The target is a putative bacterial ATPase, possibly just one domain of it.

Target sequence: MQSLEKTSDVYGRAFEHFIALELRAYLSYRRLRSPLSYWQSQQHQEVDFIVGDDIAIEVKSADKIHDKHLKGIRLLKQENICKKYMVISHDLIHRKEEGIDIIHWKYFLEKLWNDDLL

The site is mostly helical. It offers aromatic and aliphatic surface, including target Y11, A14, F15, F18, W105, L109 and W113, alongside the charged R13, E22, K106 and E110.

The binder is a 63-residue minibinder that begins without a reliably predicted position on the target.

Starting sequence: NEIIELLIILYQFAYEMQKIFVEKIKKASSSDDLDKLTKKKERQQNRIEEIQELIKKILRKND

Modelled complex:
């Protein structure tokens, strides 16, 4: 029962895994050789996905994105190694904060599969 | 069983993606777009069927 809540640990792992599966499928579909990697800072902050030198993507299974959710991707953005920085969640309010796009996961996947991101 | 729980959630996400592609197929204006969307929909259907088979295997093994 807990695994069906959008904020549970099991749901969060499944959500990240689903996004990883979609990213790998998309890269294969486009025959792109961009690596799909992960980033971690010395301060134990993480960003779930980095696609080549193009997009950094943090995935949060949360209904609302707060400042605490942006810490890792802000640190990565200071490195200036990607063209785009995104947080994907269940938050329905689309916005941009400090050059970081915060969007709902369904709209992210629509843009990805419309070839609007890579 | 935590593995079954993860598979059910993945099934739910695959089903949501399939619904997105079904709606886009209804709005497709070219045969090239329709073909691409149909292949994406079929990929999600195959994933759904694979997840269902894995769940059946796990439940039978636990009998």
């Amino acid at each position: 029962m807990q695994s069906l809540e959008k904020t549970s640990d099991v749901y969060g792992r499944a959500f990240e895994h689903f996004i990883a599966l979609e990213l790998r499928a998309y890269l294969s579909y486009r025959r792109l050789r961009s690596p799909l990697s992960y980033w971690q800072s010395q301060q134990h902050q993480e960003v779930d996905f980095i696609v080549g030198d193009d997009i950094a993507i943090e995935v949060k299974s949360a209904d609302k994105i707060h400042d605490k959710h942006l810490k890792g991707i802000r640190l990565l953005k200071q490195e200036n190694i990607c063209k785009k920085y995104m947080v994907i969640s269940h938050d329905l309010i689309h916005r941009k904060e400090e050059g970081i796009d915060i969007i709902h996961w369904k709209y992210f996947l629509e843009k990805l599969w419309n070839d609007d991101l890579l | 069983n935590e593995i079954i729980e993860l598979l059910i959630i993945l099934y739910q996400f695959a089903y949501e993606m399939q619904k997105i592609f079904v709606e886009k197929i209804k709005k497709a204006s070219s045969s090239d777009d329709l073909d691409k969307l149909t292949k994406k929909k079929e990929r999600q259907q195959n994933r759904i069927e694979e997840i269902q088979e894995l769940i059946k295997k796990i439940l039978r093994k636990n009998d």

Every structure and outcome here is computed rather than measured, with each effect judged from a predicted interface. Mutations are always in the binder, and each mutant is built on the running best and compared with it.

## Mutant 1

Problem: I9L in binder helix 1 and R43K in helix 2 are conservative swaps, with no dependable earlier contacts to guide us. Should this mutant be considered a downgrade?

Solution: Yes, a predicted downgrade. The binder still has no settled pose, so contacts cannot explain the loss. The start remains the running best.

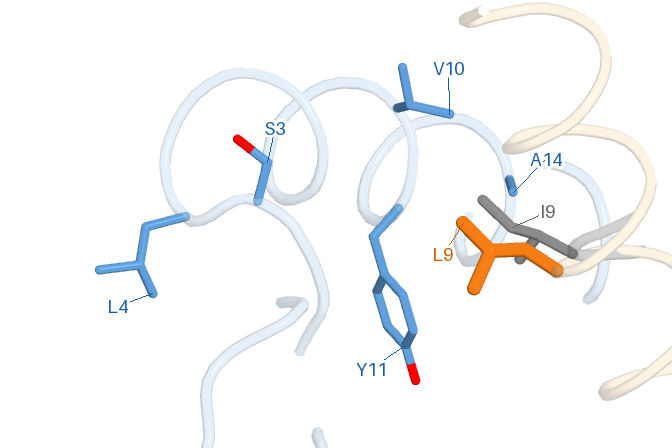
I9L near target L4, V10, Y11 and A14, with the old side chain gray, the new one orange and target residues blue. These views use one predicted model apiece and draw its polar contacts as dashes; the description keeps to bonds found in a majority of the models.

## Mutant 2

Problem: E5Q, E16W and M17H alter helix 1, whose contacts are still uncertain. Do they reduce binding?

Solution: Yes, they are predicted to reduce it. Again no trustworthy pose emerges to suggest why, and all three are dropped.

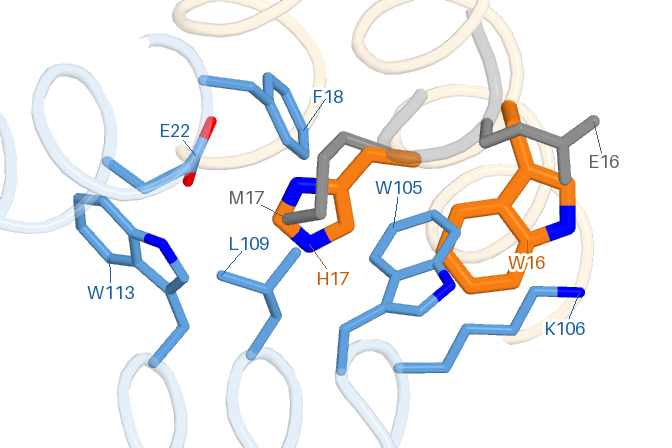
M17H and E16W near target F18, W105, K106 and L109.

## Mutant 3

Problem: I20Y replaces a helix 1 isoleucine that has no established partner. Can you predict the effect on complex formation?

Solution: Complex formation is predicted to be strongly favoured. The binder now takes a definite pose, with Y20 lying against target K106 and E110 and hydrogen bonding to the latter. Tyrosine probably suits this spot because its ring can cover the carbon stems of charged side chains while its hydroxyl meets a polar tip. I20Y is carried forward.

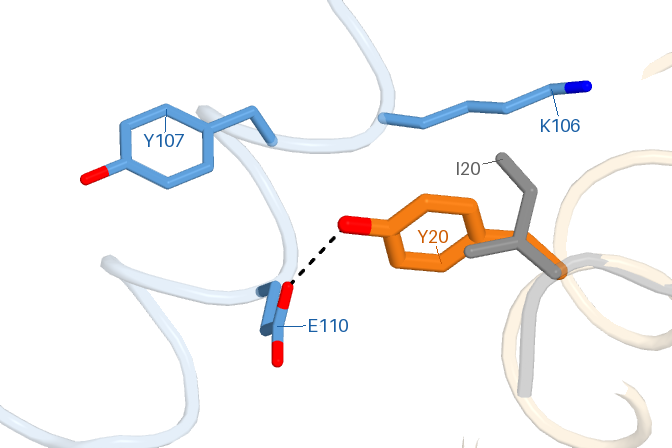
I20Y near target K106, Y107 and E110, with the old binder laid onto the new pose.

## Mutant 4

Problem: Binder M17 rests on target W105, K106 and L109. In helix 2, K40 touches target W113 and hydrogen bonds to N114. Will M17L with K40Q let the binder engage more strongly?

Solution: Yes, more strongly in the model. L17 keeps those partners and adds target F18, while Q40 retains only target W113. Elsewhere, binder K36 gains a salt bridge to target D115. Branched leucine may fill the hydrophobic patch better, though the credit cannot be divided. Both mutations stay.

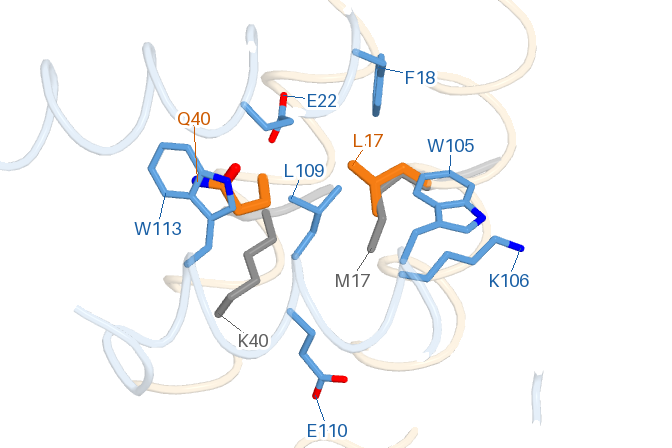
M17L and K40Q near target F18, W105, L109 and W113.

## Mutant 5

Problem: L6, in helix 1, touches only target A14. Would you keep the L6F mutant or drop it?

Solution: Keep it; predicted binding improves. F6 spans target V10, R13, A14 and H17. Covering adjacent helical turns with a broad ring apparently outweighs losses elsewhere, including the salt bridge from binder K36.

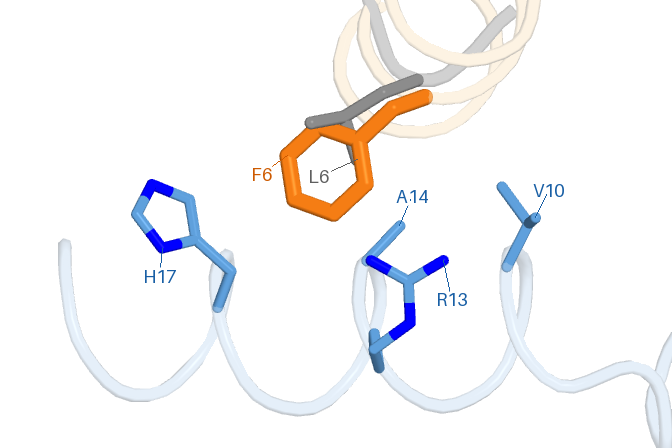
L6F near target V10, R13, A14 and H17.

## Mutant 6

Problem: F6W enlarges that ring, and Y20H shrinks the one against target K106 and E110. Is this a downgrade from the running best?

Solution: No, the prediction is essentially a lateral move. W6 loses target V10 but holds the rest. H20 leans on target K106 and Y107 and still hydrogen bonds to E110. Each ring may do much of its predecessor's job, although opposing effects could cancel. Neither is adopted.

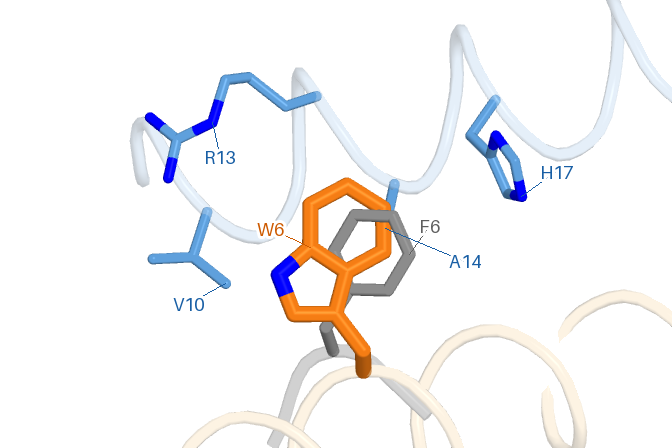
F6W near target V10, R13, A14 and H17.

## Mutant 7

Problem: Q44, in helix 2, hydrogen bonds to target E22. Does Q44L reduce binding?

Solution: No, predicted binding holds. Leucine cannot make that bond and only grazes target E22, while binder F21 gains contact with target L109 and W113. The bond may be worth little, or shifts elsewhere may compensate. The running best keeps Q44.

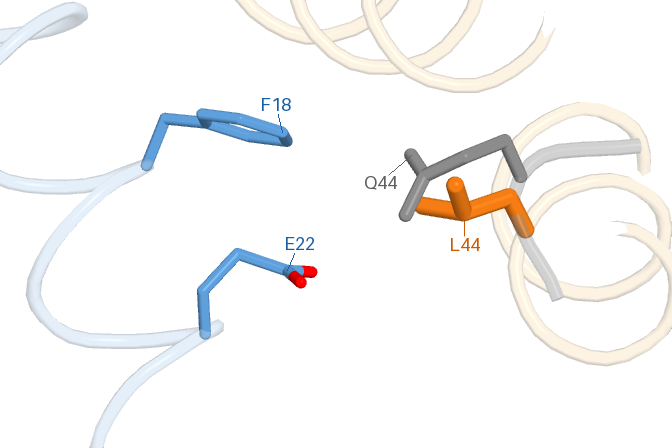
Q44L near target F18 and E22.

## Mutant 8

Problem: Binder V22, in helix 1, makes no lasting contact with the target. What do you predict V22I does to complex formation?

Solution: It is predicted to leave complex formation essentially unaffected. Isoleucine finds no steady partner either, which probably explains the indifference. V22 stays.

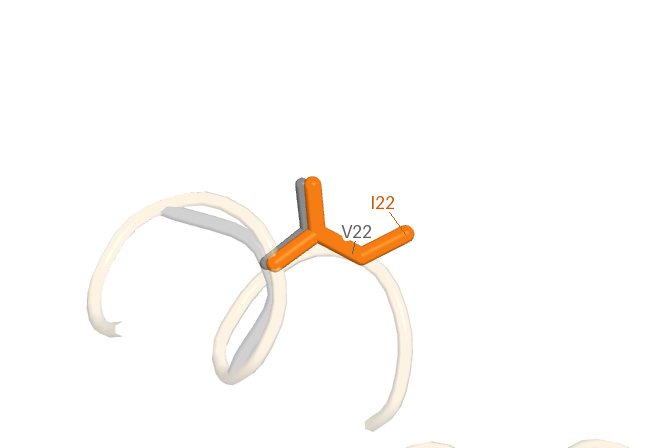
V22I, with no target residue close enough to draw.

## Mutant 9

Problem: Binder F21, in helix 1, sits against target E110. Will F21R let the binder engage more strongly?

Solution: No, far less strongly, according to the prediction. R21 forms a salt bridge with target E22, but the contact with target E110 goes, and binder F6 and L17 lose target V10 and K106 respectively. A charge beside this hydrophobic patch may cost more in lost hydration and disturbed packing than the bridge repays. F21 stays.

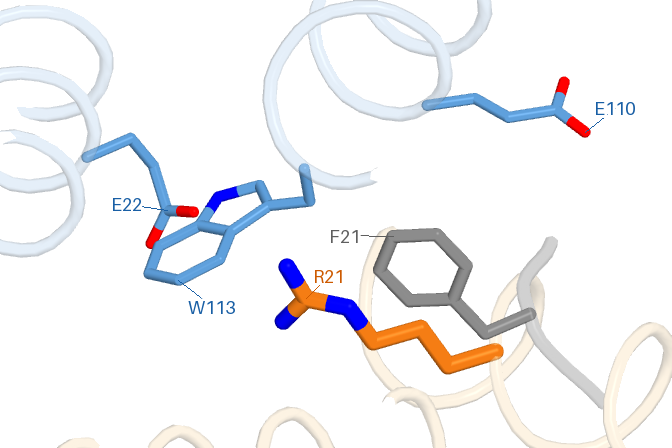
F21R near target E22, E110 and W113.

## Mutant 10

Problem: Binder F13, in helix 1, nestles among target Y11, F15, F18, H90 and W105. In helix 2, R43 and R47 both form salt bridges with target E22 and touch target W113 and F18 respectively. Would you keep or drop a mutant with F13M, R43E and R47Y?

Solution: Drop it; predicted binding suffers badly. M13 loses target H90, while Y47 keeps target F18 and hydrogen bonds to the backbone of target L21. Both bridges to target E22 vanish, and E43 puts a negative charge beside it. Repulsion is a plausible cause, but no mutation is isolated here.

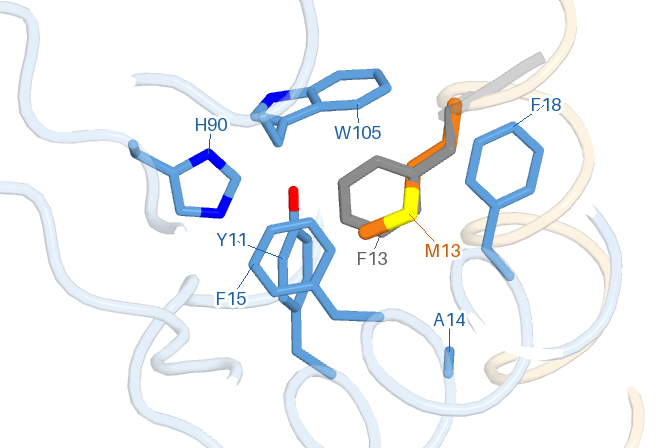
F13M near target Y11, F15, F18, H90 and W105.

## Mutant 11

Problem: R47K alone changes the arginine that meets target F18 and E22. Should it count as a downgrade?

Solution: No, it is modelled as a lateral move. K47 preserves both the packing and the salt bridge, suggesting that either long, positive side chain serves. The running best keeps R47.

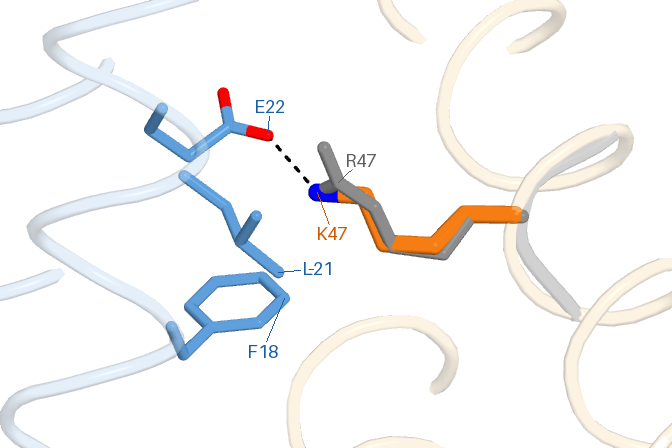
R47K near target F18, L21 and E22.

## Mutant 12

Problem: F13V removes the binder ring surrounded by target Y11, F15, F18, H90 and W105. Does it reduce binding?

Solution: No, binding is expected to hold. V13 loses target Y11 and H90 but still reaches F15, F18 and W105. Hydrophobic contact with that part of the cluster may be enough. F13 stays.

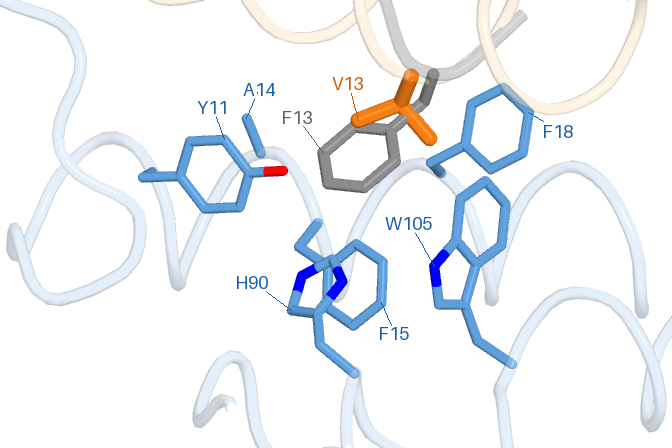
F13V near target Y11, F15, F18, H90 and W105.

## Mutant 13

Problem: Binder I3 in helix 1 and I51 in helix 2 have no steady partners, and K36, also in helix 2, only brushes target N114 and D115. How do you predict I3E, K36N and I51F together affect complex formation?

Solution: Complex formation is predicted to be favoured. N36 hydrogen bonds to target N114 and the backbone of target W113. F51 just reaches target L21, and E3 stays out of steady contact. The short amide's new bonds are a plausible explanation, though its share is untested. All three mutations are carried forward.

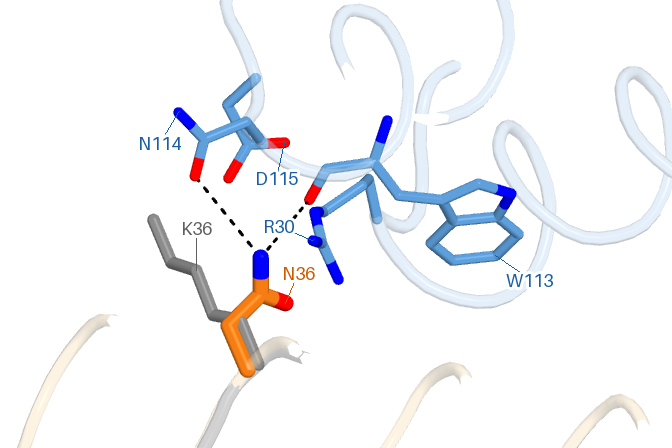
K36N near target R30, W113, N114 and D115.

## Mutant 14

Problem: Binder I8, in helix 1, grazes target M1, and Q44 hydrogen bonds to target E22. Binder R47 bridges to that glutamate and now touches target L21, bonding to its backbone. Will I8M, Q44Y and R47M make the binder engage more strongly?

Solution: No, about as strongly in the model. M8 has no stable contact, and M47 trades arginine's partners for target F18. Y44 lies against target F18 and E22 and keeps the hydrogen bond. Added packing may offset the lost salt bridge. The running best is unchanged.

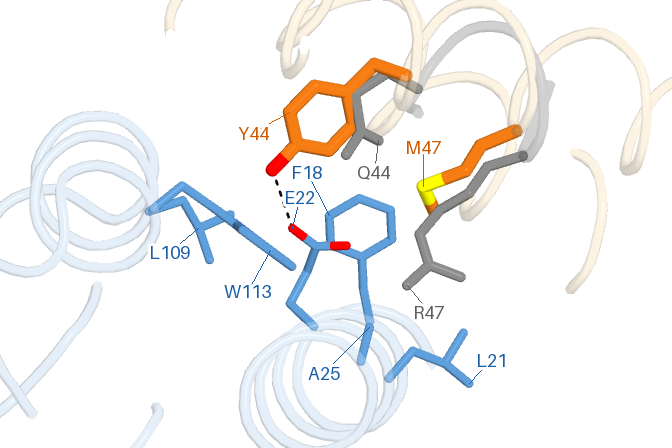
R47M and Q44Y near target F18, L21 and E22.

## Mutant 15

Problem: In the running best, R43 lies along target Y29 and W113. Would you keep R43Y or drop it?

Solution: Drop it; predicted binding suffers. Y43 touches only target A25 here, and binder R47 loses its bond to the backbone of target L21. Arginine's flexibility and positive charge may suit this aromatic surface near target E22 better than a stiff, neutral ring.

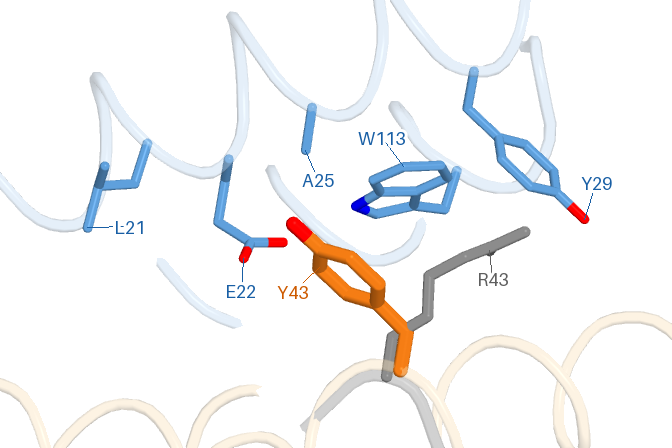
R43Y near target E22, A25, Y29 and W113.

## Mutant 16

Problem: F6Q replaces the ring covering target V10, R13, A14 and H17. It comes with R43Y, beside target Y29 and W113, and Q44R, at the hydrogen bond to target E22. Is this mutant a downgrade?

Solution: Yes, a large predicted downgrade. Q6 keeps only target A14 and a hydrogen bond to H17. Y43 retains target Y29 and W113 this time, and R44 forms a salt bridge with target E22. R43Y is unfavourable alone, and lost aromatic coverage at binder position 6 may deepen the damage. None is kept.

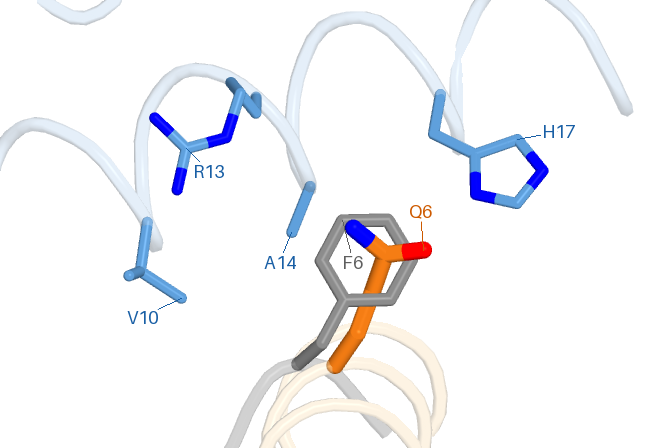
F6Q near target V10, R13, A14 and H17.

## Mutant 17

Problem: Binder I9 touches target V10, Y11 and A14; binder L17 sits among target F18, W105, K106 and L109; and binder Q40 meets target W113. Do I9K, L17Y and Q40M reduce binding?

Solution: Yes, predicted binding falls sharply. K9 exchanges target V10 for L4, Y17 loses target K106 but bonds to the backbone of L109, and M40 adds target N114. Binder F21 and K24 both lose their packing against target E110. Tyrosine may crowd the patch, or lysine may dislike its nonpolar surroundings, but this mutant cannot separate the two. All three mutations are dropped.

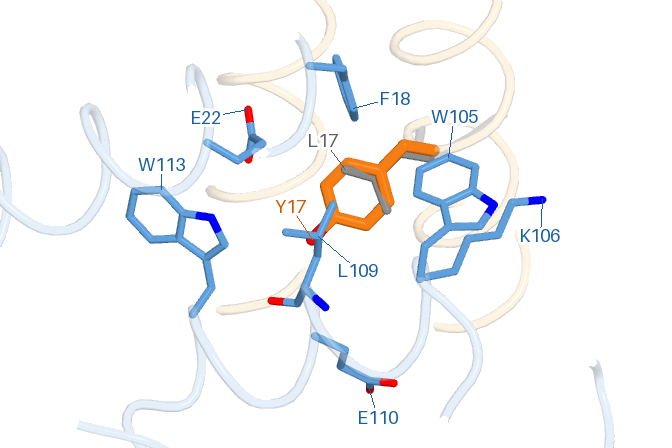
L17Y near target F18, W105, K106, L109 and E110.

## What this target wants

The best design is mutant 13, predicted to bind far better than the start, with a confidently modelled interface. It carries I3E, L6F, M17L, I20Y, K36N, K40Q and I51F.

Final sequence: NEEIEFLIILYQFAYELQKYFVEKIKKASSSDDLDNLTKQKERQQNRIEEFQELIKKILRKND

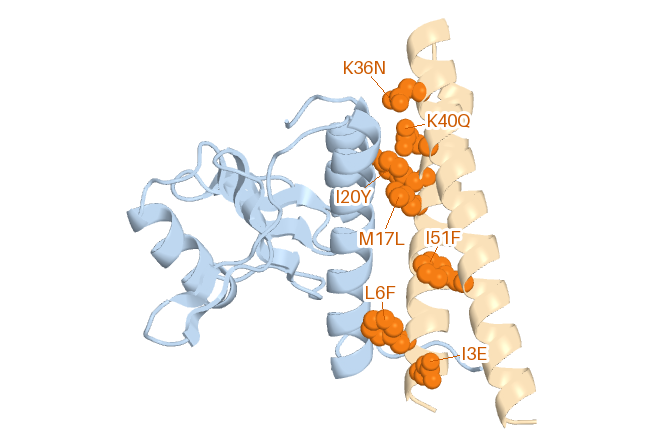
The final complex, with the target pale blue, the binder pale orange and side chains that differ from the start as orange spheres.

The predictions favour a hydrophobic face on binder helix 1, formed by positions 6, 9, 10, 13 and 17, against the surface around target A14, F18 and W105. The clearest individual gains come from rings at either end: phenylalanine at binder position 6, and a hydrogen-bonding tyrosine at 20 beside target K106 and E110. Leucine appears to suit binder position 17, while 13 accepts a hydrophobic residue as small as valine.

On helix 2, the favoured design places amides at 36 and 40 near target W113 and N114, and arginine at 43 against target Y29 and W113. Binder positions 44 and 47, near target E22, are more forgiving.

The predictions disfavour arginine at binder position 21 and tyrosine at 43. Evidence from combined mutations also warns, less firmly, against glutamine at 6, lysine at 9, tyrosine at 17 and glutamate at 43. A new salt bridge or hydrogen bond is no assurance of better predicted binding when the packing of helix 1 suffers.